Tuning a minibinder against human Mucin-6

Mucin-6 (MUC6) is a human gel-forming mucin that helps protect the stomach lining. The site considered here is mostly loops, with a few strand and helix residues.

Target sequence: GHCSLEGGSFVTTFDARPYRFHGTCTYILLQSPQLPEDGALMAVYDKSGVSHSETSLVAVVYLSRQDKIVISQDEVVTNNGEAKWLPYKTRNITVFRQTSTHLQMATSFGLELVVQLRPIFQAYVTVGPQFRGQTRGLCGNFNGDTTDDFTTSMGIAEGTASLFVDSWRAGNCPAALERETDPCS

The starting design is a helical minibinder of 89 residues: DTLREEAERLYREAKKLMEEAIRAFEAGNFEEAFRLAMEAGRLITEAIRLAAEAIKEGDTDPYTILLLLYAEWLAELVEEFIERVAEEL

Computed backbone of the complex, before any changes:
Amino acid sequence: GHCSLEGGSFVTTFDARPYRFHGTCTYILLQSPQLPEDGALMAVYDKSGVSHSETSLVAVVYLSRQDKIVISQDEVVTNNGEAKWLPYKTRNITVFRQTSTHLQMATSFGLELVVQLRPIFQAYVTVGPQFRGQTRGLCGNFNGDTTDDFTTSMGIAEGTASLFVDSWRAGNCPAALERETDPCS
Amino acid sequence: DTLREEAERLYREAKKLMEEAIRAFEAGNFEEAFRLAMEAGRLITEAIRLAAEAIKEGDTDPYTILLLLYAEWLAELVEEFIERVAEEL
């Protein structure tokens, strides 16, 4: 299964459903019982440019009871607040520079993350088949059906990306719908 | 102990009880599986209440939100398991 976070806040789910949103928050990308220690992959978005409505990915975070690995657009990797030189290993996770422009987080539990640092900060999430039907978050539920990929944290399938995305906020931040009601062209 | 710490403790205990319930079910001990799953459900219900209360009281740690999300998901799985075990009783 593949999920992508690309420029202009575009997301493509594990079931290949594309959408875009505008938000300045931390969001749950992927939650699954297949992730050890109650882990989750999260994405941080911030204002990115000349327009009030433009937002972009600024960091990807892997959070569990043991680790908080942050890969940020400033190319600094931290774990639990400590900056790490690459390659960096824990028992189950290795973070390394894949190319001059890409970092990779490889895991023993079937999660792989590739982060493009330049020219635009983007992320690509790959999960093994054991995750099928066992994911929640912005990357969808990986069940082969795009009609319910917008399932909220309350388990409700929505028809709009903004309500879906708002339900997956993991921080105290303004709702995406509130931002979309600001002046626009 | 904070509300989040107590919620986490109850959630982890509920997970352990469910692992035991599943093993009991696989061994054909359906009454024991049912008892263990019912207890797990009781604990997870309390864990959800405490995590939600922590958030209402101003706990903004992303882990607290994650804990609540995982606890709610486990509660769904526990309910499904209880229904499945009841079919064997």

Every structure and binding verdict below comes from computation, not measurement. Each variant is built on the best design so far, called the parent.

We begin with R12D/K15R/Y63W/L69R. On binder helix 1, Arg12 lies against target Arg65 and Lys15 pairs with target Asp38. On helix 3, Tyr63 touches target Arg65 and Leu69 touches target Trp168. Does binding go down?

Prediction: No, it rises sharply, and this variant becomes the parent. Binder Asp12 forms a salt bridge with target Arg65, while binder Arg15 keeps the bridge to target Asp38, though each also has a like charge nearby. Binder Trp63 spreads over target Asp38, Leu63 and Arg65, and binder Arg69 adds target Ile28 and a hydrogen bond to target Ser153. Better charge pairing and broader packing probably help, but no mutation can be credited alone.

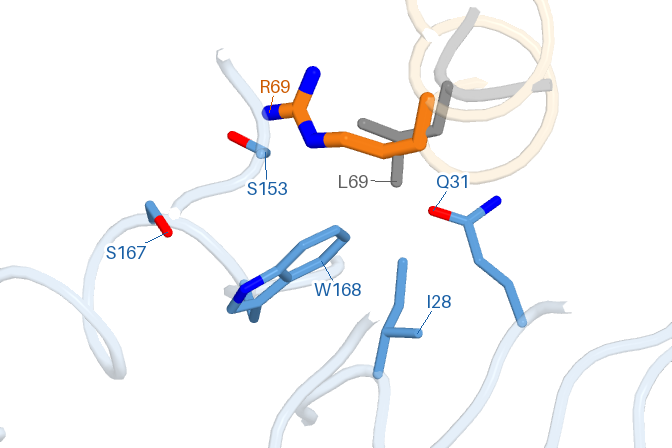
L69R, with the old side chain gray, the new one orange, and target Ile28, Gln31, Ser153, Ser167 and Trp168 blue. Here and below, any dashes link polar atoms that lie close in one sampled model; the text counts only contacts that most of the models share.

L67F/L77I changes two helix 3 leucines that make no lasting target contact. Claim: this variant binds better than the parent. Agree or disagree?

Prediction: Disagree; it binds worse, and the parent stays. Neither new side chain engages the target. Binder Tyr11 loses its hydrogen bond to target Asp38, suggesting an indirect shift in packing.

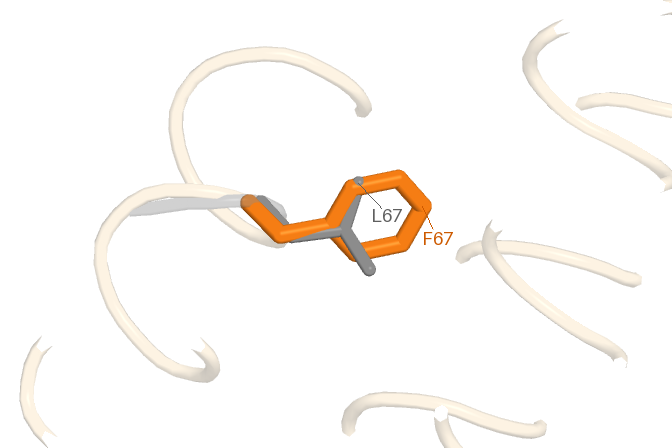
L67F, with no target residue near enough to draw.

In I65L/W73Y, the outgoing Ile65 rests on target Ala170 and Gly171, while binder Trp73 spans two target loops, Gln31 to Pro33 and Gln134 to Arg136. Is the pair affinity-enhancing, affinity-reducing or affinity-neutral?

Prediction: Strongly affinity-reducing, so it is discarded. The binder can no longer be placed reliably on the target. Losing tryptophan's broad ring is a plausible cause, though I65L may contribute.

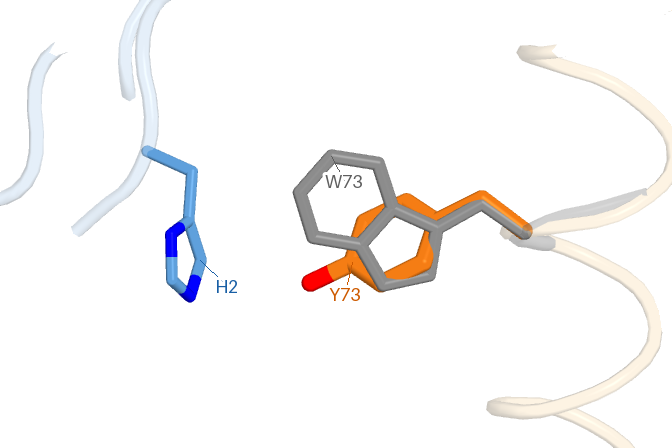
W73Y, with the old binder overlaid on the new pose and target His2 drawn.

Binder Glu72 only grazes target Ser153 and Met154, and binder Leu77 has no stable contact. If I introduce E72Q/L77I, does binding drop?

Prediction: No, it goes up, and both mutations carry forward. The contacts are essentially unchanged and do not explain the gain.

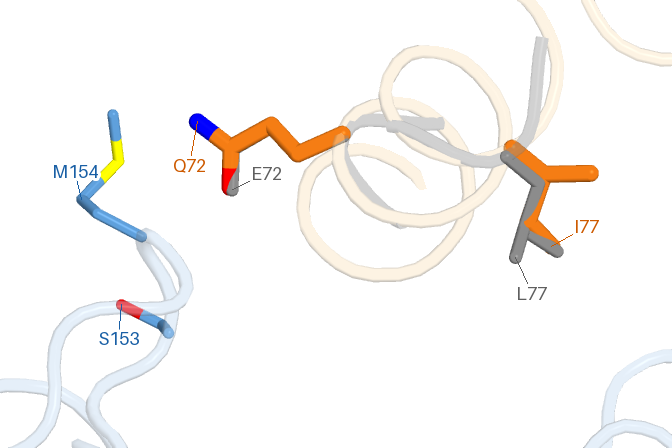
E72Q/L77I, with target Ser153 and Met154.

T60E/Q72E alters binder loop residue Thr60, which brushes target Gly171 and Asn172, and binder Gln72, at the edge of target Ser153 and Met154. Claim: it beats the parent. Agree or disagree?

Prediction: Disagree; binding is about equal, and the parent stays. Both glutamates remain peripheral, perhaps explaining the small effect.

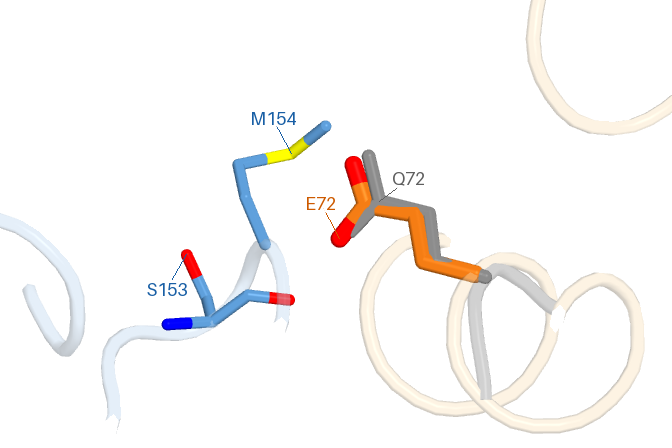
Q72E beside target Ser153 and Met154.

T64V/Q72E pairs that same reversal with a change at binder Thr64, which has no regular target partner. Does it enhance affinity, reduce it or leave it alone?

Prediction: It greatly reduces affinity and is dropped. Binder Val64 finds no partner either, and binder Leu66 even gains contacts, so the interface offers no clear explanation. Since the previous variant tolerates Q72E, suspicion falls on losing the threonine hydroxyl.

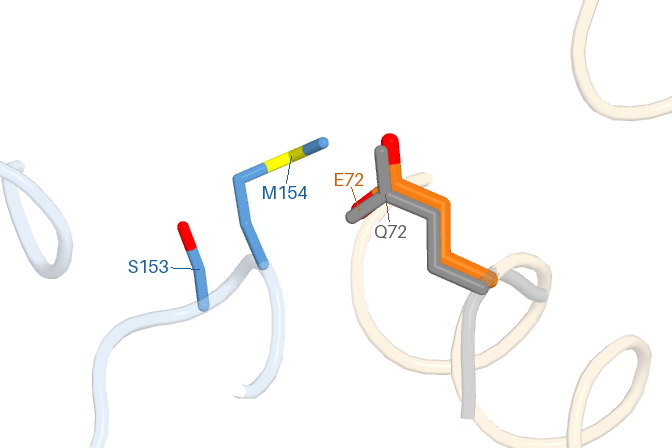
The Q72E half of T64V/Q72E, with target Ser153 and Met154.

Binder Glu8, on helix 1, makes a salt bridge with target Arg65, while binder Gln72 sits at the fringe. Does E8L/Q72E lower binding?

Prediction: No, it edges up, making this the new parent. Binder Leu8 only skims target Arg65, and binder Glu72 stays peripheral. The salt bridge seems dispensable, but the slight gain is unexplained.

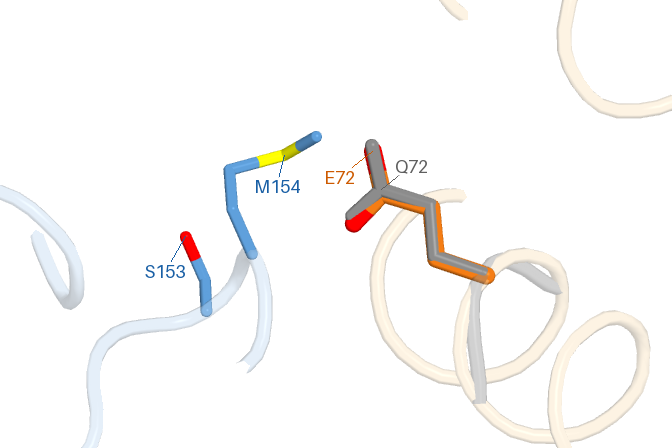
The Q72E half of E8L/Q72E, with target Ser153 and Met154.

L8E/E19R replaces that lightly touching leucine and binder Glu19, a helix 1 residue without lasting target contact. Claim: this is a better binder. Agree or disagree?

Prediction: Disagree; it binds worse and is set aside. Binder Glu8 regains its bridge to target Arg65, and binder Arg19 has no steady partner. Either mutation could be responsible.

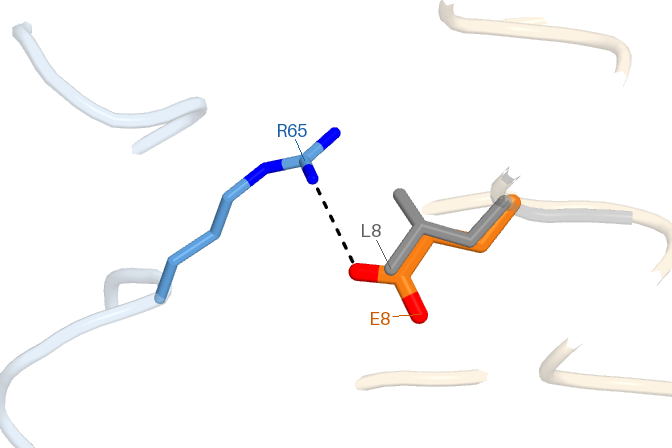
L8E beside target Arg65.

L8Y alone puts an aromatic ring where the leucine brushes target Arg65. Is it affinity-enhancing, affinity-reducing or affinity-neutral?

Prediction: Affinity-reducing, so Leu8 stays. The tyrosine lies against target Arg65, but binder Asp12 and Arg15 lose their salt bridges. The bulky ring probably disturbs this charged cluster.

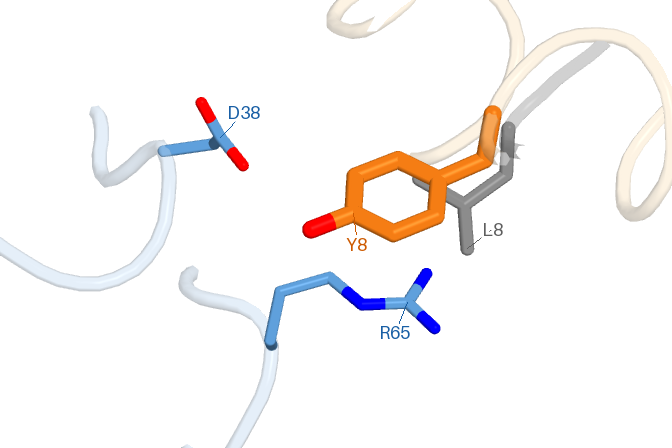
L8Y with target Asp38 and Arg65.

Binder Ile65 sits against target Ala170 and Gly171. If I introduce I65Y, does binding go down?

Prediction: No, it goes up, and Tyr65 joins the parent. It covers the same two residues, while binder Leu66 gains contact with target Leu63. A flat ring may suit this stretch of loop, where small residues leave the backbone accessible.

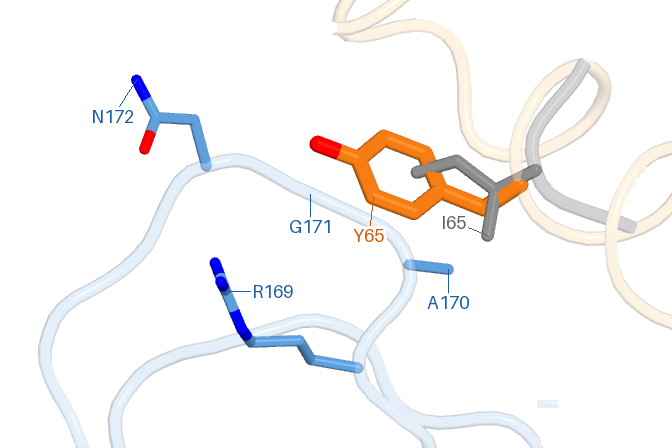
I65Y with target Arg169, Ala170, Gly171 and Asn172.

L8Q/Y65I swaps the leucine near target Arg65 and the tyrosine on target Ala170 and Gly171. Claim: it improves on the parent. Agree or disagree?

Prediction: Disagree; it binds far worse and is dropped. The new residues keep the same neighbours, but binder Tyr11 loses its hydrogen bond to target Asp38, and binder Trp63 loses its packing there. Removing Tyr65 probably explains part of the fall.

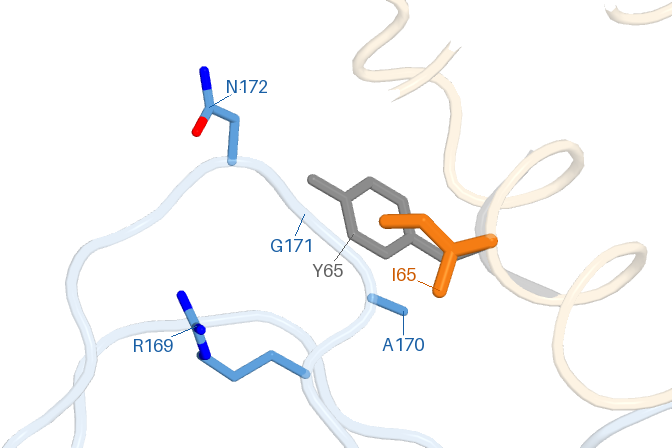
Y65I beside the target loop from Arg169 to Asn172.

L8E/D12S/Y65I changes those same two positions plus binder Asp12, the salt bridge partner of target Arg65. Is its effect on affinity enhancing, reducing or neutral?

Prediction: Strongly reducing, and the parent stands. Binder Glu8 bridges to target Arg65 and binder Ser12 hydrogen-bonds to it, while binder Ile65 touches only target Ala170. The new polar contacts apparently cannot offset what is lost.

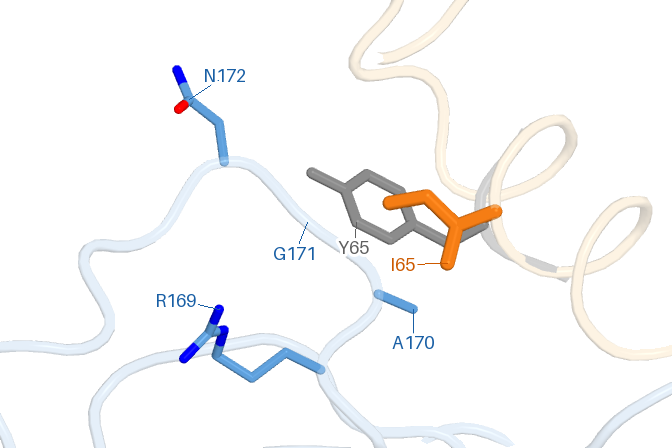
The Y65I part of L8E/D12S/Y65I, with target Arg169 to Asn172.

L8E alone changes just the leucine grazing target Arg65. Does binding fall?

Prediction: No, it holds about steady, and the parent is kept. The bridge to target Arg65 returns without evident benefit, perhaps because binder Asp12 already pairs with that charge. This hints that the accompanying mutations matter more in the earlier L8E variants.

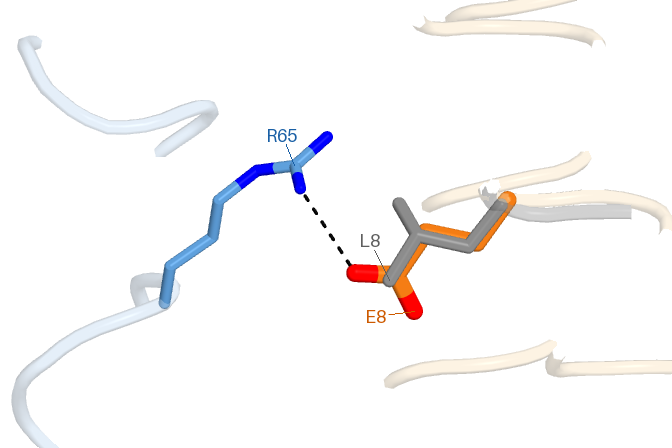
L8E with target Arg65.

L8D/Y65I replaces the leucine beside target Arg65 and the ring over target Ala170 and Gly171. Claim: this variant is the better binder. Agree or disagree?

Prediction: Disagree; it binds far worse and is not kept. Binder Asp8 pairs with target Arg65 as binder Asp12 loses that bridge, suggesting competition. Binder Ile65 still touches both loop residues, yet every variant that removes Tyr65 fares much worse, albeit always alongside other mutations.

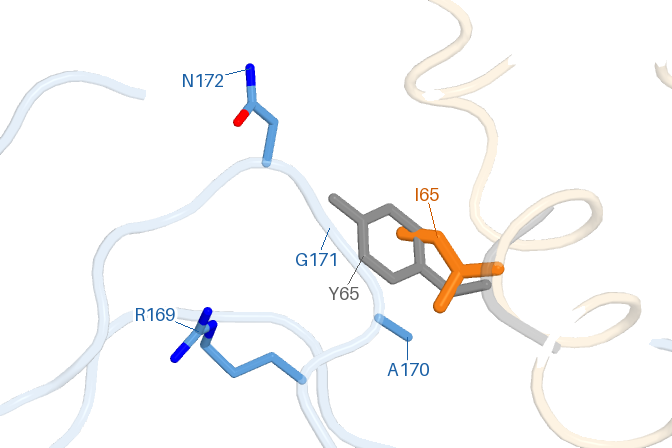
The Y65I half of L8D/Y65I, with target Arg169 to Asn172.

The best design overall is the I65Y variant, carrying E8L/R12D/K15R/Y63W/I65Y/L69R/L77I. It has a confidently modelled interface and is predicted to bind far better than the start.

Final sequence: DTLREEALRLYDEARKLMEEAIRAFEAGNFEEAFRLAMEAGRLITEAIRLAAEAIKEGDTDPWTYLLLRYAEWLAEIVEEFIERVAEEL

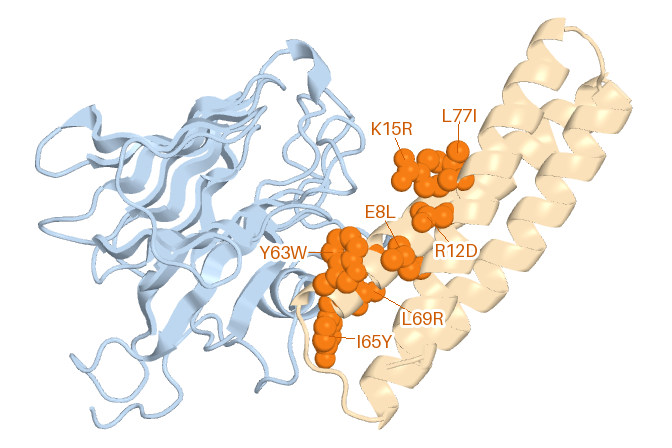
The final complex, with the target pale blue, the binder pale orange and side chains that differ from the start as orange spheres.

The predictions favor an aromatic face on binder helix 3: Trp63 against target Asp38, Leu63 and Arg65, Tyr65 over target Ala170 and Gly171, Tyr70 hydrogen-bonded to the backbone of target Ser32 and Gly39, and Trp73 across two loops. Of these, only Tyr65 is tested alone. Binder Pro62 and Leu66 add nonpolar packing around target Met42, and the long binder Arg69 reaches target Ile28, Ser153 and Trp168.

They also favor complementary polar groups: binder Asp12 for target Arg65, binder Arg15 and Tyr11 for target Asp38, and binder Glu76 for target Arg136. Binder position 8 accepts leucine or glutamate, but tyrosine is disfavored. The models argue against shrinking the rings at binder positions 65 and 73, expecting every extra salt bridge to help, or assuming that noncontacting binder residues such as Thr64 and Leu67 are free to change.